Student: The target is the archaeal addiction module toxin RelE: MSWSVELTERAFRDLGSLDPVVGRRVVAKLEEAAGNPSRFFARLVGSDEFRMRVGDYRVLAILAHEMKVIVVARIEHRSRVYARR

The starting nanobody, numbered sequentially, is: EVQLLESGGGLVQAGDSLRLSCAASGRIDEDYVVGWFRQAPGKEREFVAAILPGTSIRYYADSVKGRFTISRDNAKNTVYLQMNSLKPEDTAIYYCAAVRFNDGPGPDEAEAYDYWGQGTQVTVSS

Computed backbone of the complex, before any changes:
């Protein structure tokens, strides 16, 4: 059974602020992930949140298994952390 | 061009369910966000729910979350609003609206939408 995807207010605004091409890629990948979330989302170490990559962006979500809902918390550009190396 | 026609409104009692339909005459499946708004007498039009292009991605106003479900049937080019556990506060004219994805302000704002239906009345008595 396919999952549904629900956006938080933050995620909704994040999605609307993306370049249109990137936004469409995020939507398409979320639609695909709704069919099999575990193939697309990986849990972040030390967190309840899961991450899915879309190009240079990441989609952060909670997977509510009981209700089969992907709750998207935010969409962020990959961190450019810098390393002291 | 897109034309939208709502149906399914009516008079029901608190606790009842009702399903609204928004039939579209133009293709809305790949490019359009479809939203539901409502307006009670003497109040501003308020956002209810939106479904993004495709069938799975939805956003809800806090006041309806857990009670209302928006869905889309692309074969019929129709968007639905399933309203459960209705309350007198849900009484309003319900409008569906459509806009191309990323074509304006956020989709929870009425100003973002280019196409509007005529509205269908929902009345919930206690």
């Amino acid at each position: 059974m396919s999952w549904s995807v629900e956006l938080t207010e933050r995620a909704f605004r994040d999605l609307g602020s993306l370049d249109p091409v990137v936004g469409r890629r995020v939507v398409a990948k979320l639609e695909e992930a709704a069919g099999n979330p575990s193939r697309f989302f990986a849990r972040l170490v030390g967190s309840d949140e899961f991450r899915m990559r879309v190009g240079d962006y990441r989609v952060l979500a909670i997977l509510a298994h009981e209700m089969k809902v992907i709750v998207v918390a935010r969409i962020e550009h990959r961190s450019r952390v810098y390393a002291r190396r | 061009e897109v034309q939208l026609l709502e149906s399914g409104g009516g008079l029901v009692q608190a606790g009842d369910s009702l399903r609204l339909s928004c039939a579209a005459s133009g293709r809305i499946d790949e490019d359009y966000v479809v939203g539901w708004f409502r307006q009670a007498p003497g109040k501003e039009r308020e956002f209810v729910a939106a479904i993004l292009p495709g069938t799975s991605i939805r956003y809800y106003a806090d006041s309806v979350k857990g009670r209302f479900t928006i869905s889309r049937d692309n074969a019929k080019n129709t968007v639905y609003l399933q309203m459960n556990s209705l309350k007198p506060e849900d009484t309003a004219i319900y409008y569906c609206a459509a806009v191309r994805f990323n074509d304006g302000p956020g989709p929870d704002e009425a100003e973002a939408y280019d196409y509007w239906g005529q509205g269908t009345q929902v009345t919930v008595s206690s």

Tutor: All structures and binding effects here are computed, not measured.

Student: After mutating the binder's asparagine 102 to tyrosine, does binding go down?

Tutor: Yes, it is predicted to fall. Asn102, in CDR3, rests against target Pro20. The variant has no reliable pose, perhaps because the larger ring fits poorly in this arrangement.

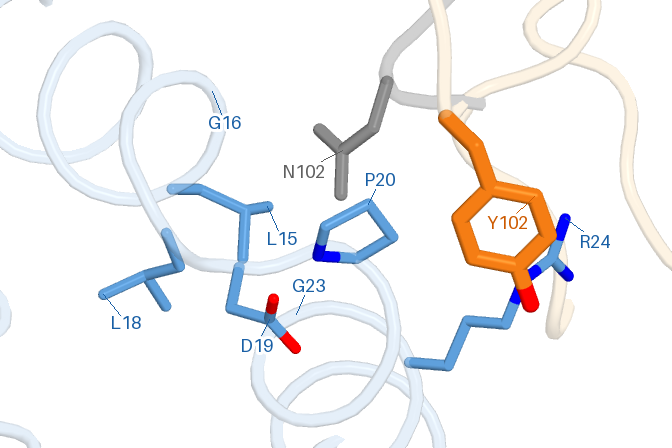
Asparagine 102 to tyrosine, overlaid on the earlier pose near target Pro20 and Arg24, with the old side chain gray, the new orange and target residues blue. These views use one predicted model apiece and draw its polar contacts as dashes; some don't hold up in repeat predictions, and the text doesn't count them.

Student: Assess whether isoleucine 57 to alanine with arginine 100 to asparagine damages binding.

Tutor: It does; predicted binding suffers, and the placement becomes uncertain. Ile57, in CDR2, covers the target's hydrophobic Val5, Leu7, Val27 and Leu30. Losing that bulk may outweigh relieving the repulsion between binder Arg100 and target Arg24.

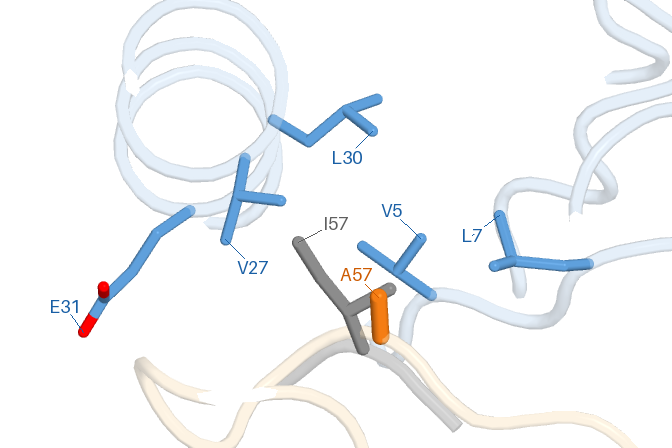
Isoleucine 57 to alanine near target Val5, Leu7, Val27 and Leu30.

Student: Does glycine 54 to aspartate with serine 56 to proline reduce binding?

Tutor: Yes, sharply, in the prediction, leaving no trustworthy pose. Ser56 hydrogen-bonds to target Val5 and Glu31, and Gly54 grazes Glu31. Proline lacks a backbone NH and aspartate could repel the glutamate, so either might be responsible.

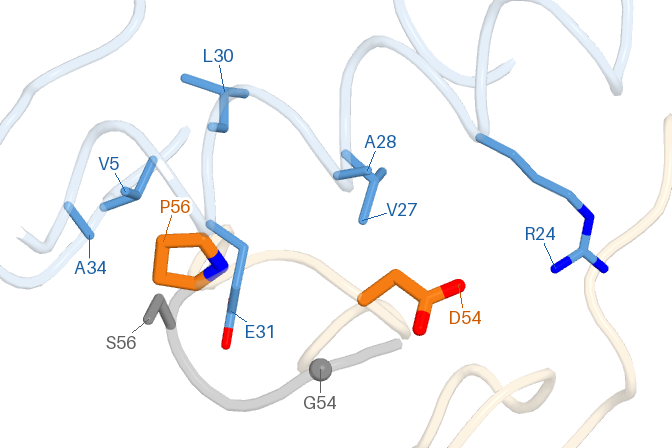
Serine 56 to proline and glycine 54 to aspartate, overlaid on the earlier pose near target Val5 and Glu31.

Student: Do leucine 52 to isoleucine, glycine 54 to histidine and arginine 58 to asparagine push affinity up or down?

Tutor: Far down, as modelled, with no dependable pose. Leu52 touches target Leu7 and Leu15, while Arg58 pairs its backbone with the target strand at Val5 and Leu7. Three simultaneous CDR2 mutations hide the cause.

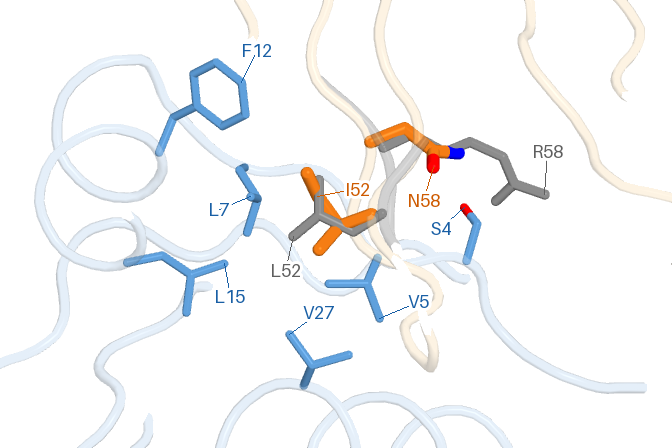
Arginine 58 to asparagine and leucine 52 to isoleucine, overlaid on the earlier pose near target Val5, Leu7 and Leu15.

Student: After arginine 58 to serine alone, does binding drop?

Tutor: Yes, it is expected to, and the pose is unresolved. Serine could make the same backbone bonds, so the contacts don't explain this.

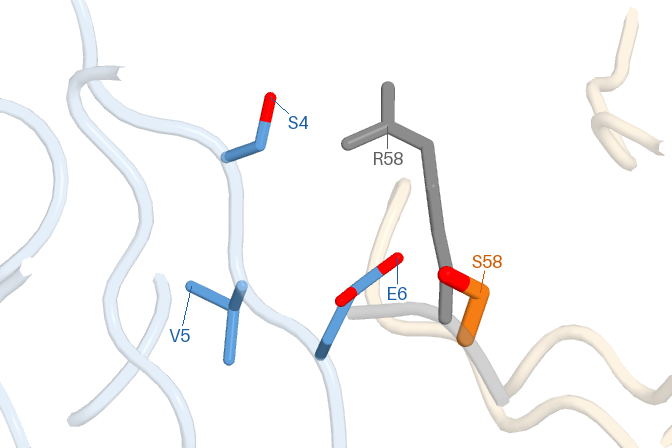
Arginine 58 to serine near target Ser4, Val5 and Glu6.

Student: Assess whether isoleucine 57 to asparagine harms binding.

Tutor: It does; computed binding suffers badly, and no convincing pose emerges. A polar amide probably cannot replace isoleucine on the greasy patch between the target's strand and helix, where burial would cost it its bonds to water.

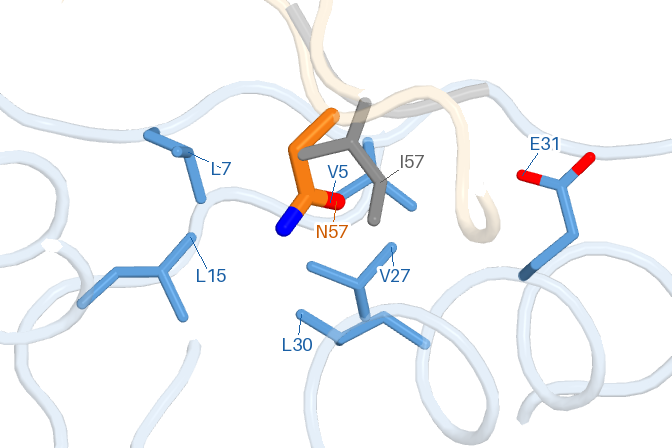
Isoleucine 57 to asparagine, overlaid on the earlier pose near target Val5, Leu7, Val27 and Leu30.

Student: Does serine 56 to glycine with arginine 100 to proline weaken binding?

Tutor: Yes, the predicted loss is large, and the pose uncertain. Glycine may loosen the backbone that bonds to target Val5 and Glu31, or proline may distort CDR3 near target Arg24.

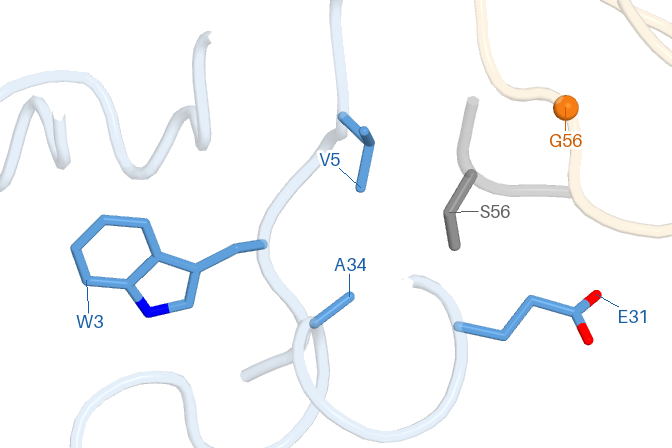
Serine 56 to glycine near target Val5 and Glu31.

Student: Which way do arginine 58 to lysine and proline 105 to alanine move affinity?

Tutor: Up, by prediction, making this the running best. Lys58 keeps the backbone bonds to target Val5 and Leu7, and binder position 105 has no steady contact before or after. The contacts neither explain the gain nor single out a mutation.

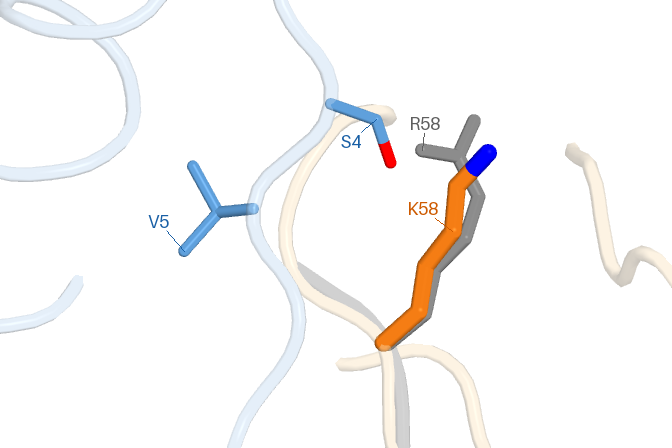
Arginine 58 to lysine near target Ser4 and Val5.

Student: After phenylalanine 101 to leucine, does binding go down?

Tutor: Yes, modelled binding falls. Phe101 spans Leu15, Gly23, Arg24 and Val27 of the target, whereas leucine reaches only Arg24. Binder Leu52 gains packing on target Leu7, but binder Asp31 loses its salt bridge to Arg24. This surface seems to suit the broader ring.

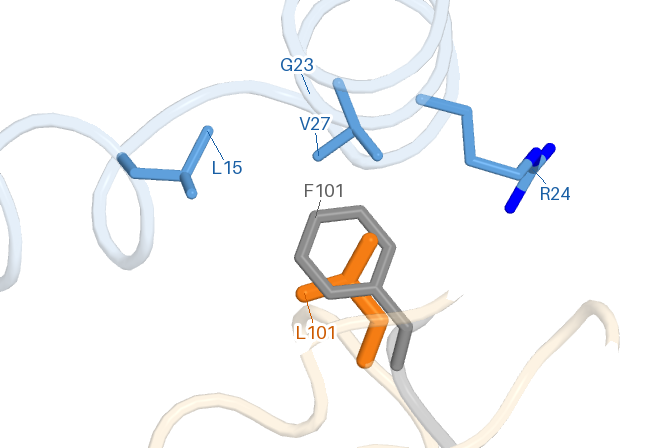
Phenylalanine 101 to leucine near target Leu15, Gly23, Arg24 and Val27.

Student: Assess whether serine 56 to alanine damages binding.

Tutor: It doesn't; predicted binding improves, and this becomes the running best. Alanine gives up the side-chain hydrogen bond to target Glu31 but keeps the backbone bonds to Val5 and Glu31. The hydroxyl appears dispensable, though why removing it helps is unclear.

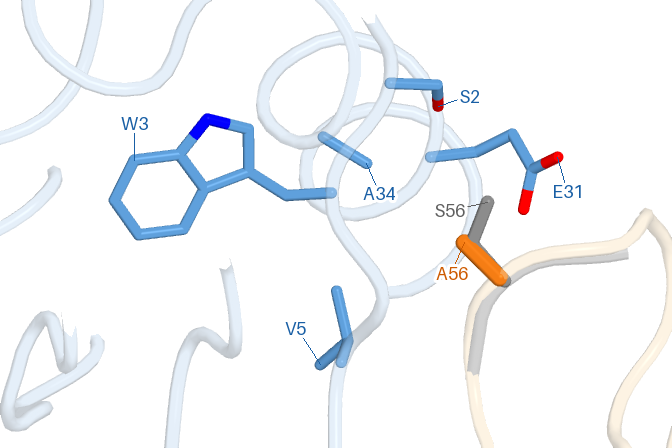
Serine 56 to alanine near target Val5 and Glu31.

Student: On this background, does asparagine 102 to tyrosine reduce binding?

Tutor: Yes, greatly, according to the prediction. Asn102 now only brushes target Pro20 and Arg24, and with tyrosine the complex again has no reliable pose.

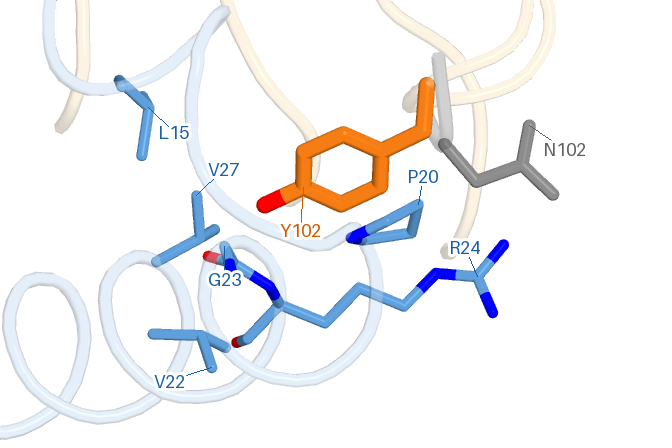
Asparagine 102 to tyrosine, overlaid on the earlier pose near target Pro20, Gly23 and Arg24.

Student: Do aspartate 31 to glycine, threonine 55 to isoleucine and glycine 104 to aspartate raise or lower affinity?

Tutor: They lower computed affinity steeply, leaving the placement unsettled. Asp31 and Gly104 only skim target Arg24 and Gly16, respectively. Thr55 hydrogen-bonds to target Glu31, which isoleucine's side chain cannot do, though any of the three could matter.

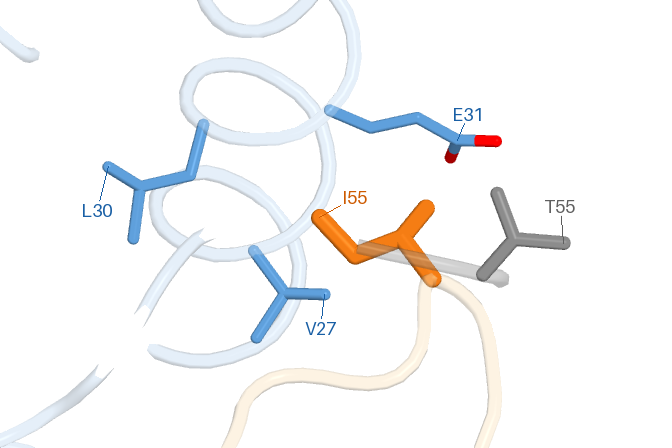
Threonine 55 to isoleucine near target Val27, Leu30 and Glu31.

Student: After leucine 52 to phenylalanine, alanine 56 to asparagine and lysine 58 to leucine, does binding fall?

Tutor: Yes, a large fall is expected, with no credible pose. Binder positions 56 and 58 pair with the target strand, and Leu52 lightly touches target Leu7, Leu15 and Val27. Added bulk might upset that pairing.

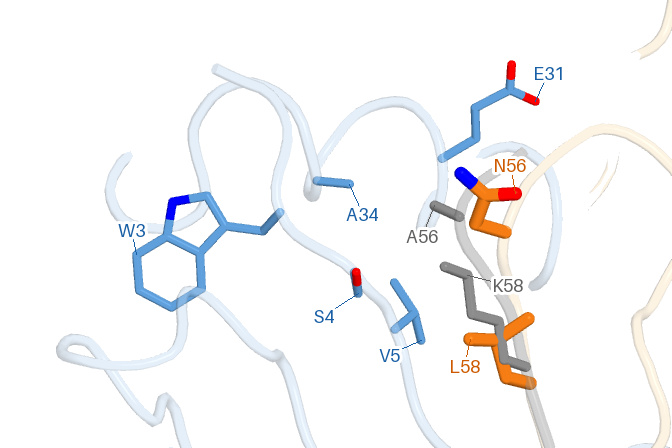
Alanine 56 to asparagine and lysine 58 to leucine near target Ser4, Val5 and Glu31.

Student: Assess whether leucine 52 to valine, tyrosine 59 to aspartate and asparagine 102 to histidine hurt binding.

Tutor: They do; modelled binding suffers heavily, and the pose is doubtful. Tyr59 lies against target Leu7, Thr8, Glu9 and Phe12. Aspartate would put a charge beside hydrophobic residues and a glutamate, a plausible but unisolated cause.

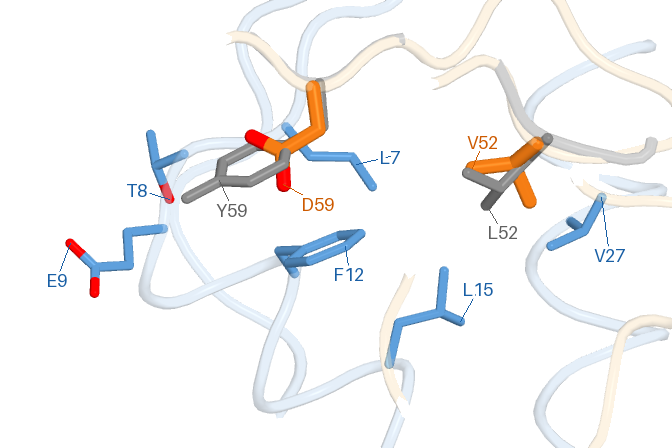
Tyrosine 59 to aspartate and leucine 52 to valine, overlaid on the earlier pose near target Leu7, Glu9 and Phe12.

Student: Do aspartate 31, proline 53 and tyrosine 59, each mutated to tryptophan, reduce binding?

Tutor: Yes, severely, as computed, and no pose is dependable. Pro53 only grazes target Val27 and Glu31, yet light contact need not mean spare room. Three large rings may crowd the interface.

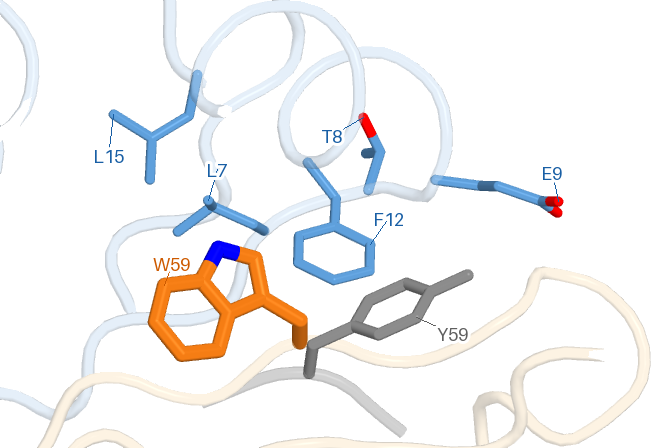
Tyrosine 59 to tryptophan near target Leu7, Glu9 and Phe12.

Student: Does tyrosine 59 to valine push affinity up or down?

Tutor: Up, in the prediction, giving a new running best. Valine keeps contact with target Leu7, Glu9 and Phe12 but lets go of Thr8, and the pose shifts. Binder Val33 now meets Phe12, and binder Leu52 meets Leu7 and Phe12. Binder Thr55 loses its hydrogen bonds to target Glu31, and Ala56 its bond to target Val5. The smaller side chain may permit hydrophobic packing that outweighs those losses.

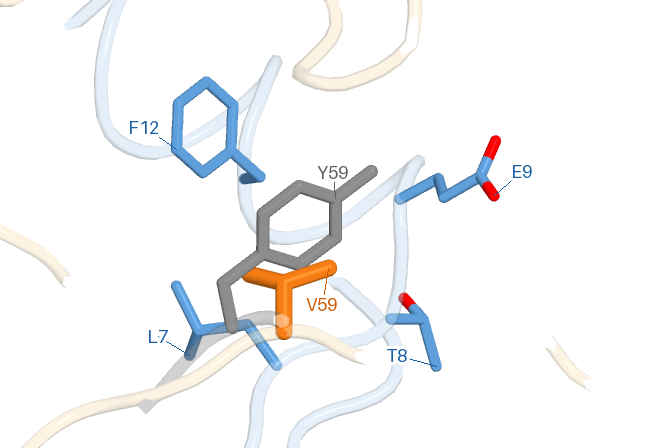
Tyrosine 59 to valine near target Leu7, Thr8, Glu9 and Phe12.

Student: After alanine 56 to serine, asparagine 102 to tyrosine and aspartate 103 to asparagine, does binding go down?

Tutor: No, it is predicted to rise, and all three are kept. Binder position 56 still only brushes target Val5 and Glu31. Where Asn102 grazed target Gly16, Tyr102 lies against Gly16, Pro20, Gly23 and Arg24, hydrogen-bonding to the backbone of the last two. Asn103 turns a light touch into a backbone bond with Gly16, while binder Lys65 loses a salt bridge to target Glu6. The shifted pose or the accompanying mutations may let tyrosine fit this time; none can take sole credit.

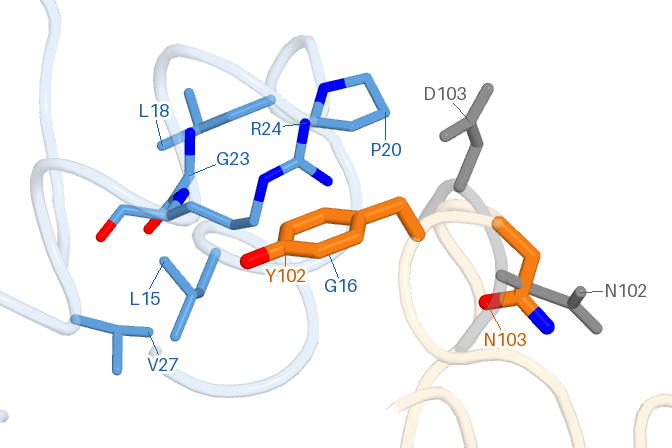
Asparagine 102 to tyrosine and aspartate 103 to asparagine near target Gly16, Pro20, Gly23 and Arg24.

Student: Which design is best overall?

Tutor: That last variant, with a confidently modelled interface and far better predicted binding than the start. It carries Lys58, Val59, Tyr102, Asn103 and Ala105: EVQLLESGGGLVQAGDSLRLSCAASGRIDEDYVVGWFRQAPGKEREFVAAILPGTSIKVYADSVKGRFTISRDNAKNTVYLQMNSLKPEDTAIYYCAAVRFYNGAGPDEAEAYDYWGQGTQVTVSS

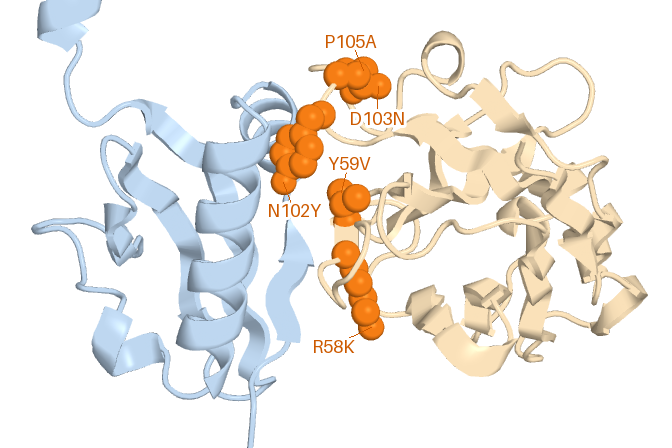
The final complex, target pale blue and binder pale orange, with side chains that differ from the start as orange spheres.

Student: What does this target want from a binder?

Tutor: The predictions favor hydrophobic Ile57 over the target's Val5, Leu7, Val27 and Leu30, and backbone pairing with its strand from binder position 58, where lysine or arginine serves. Compact Val59, with Val33 and Leu52, surrounds target Phe12. In CDR3, aromatic Phe101 ends up on target Phe12, Leu15 and Gly16, while Asn103 and Gly104 bond to Gly16's backbone. Tyr102 suits the target helix around Gly23, but only in the final context.

They disfavor a polar residue at binder position 57, serine at 58 and a smaller side chain at 101. At 56, alanine or serine is the safer choice, and bulky or acidic additions to CDR2 look risky, though that evidence comes from combined mutations.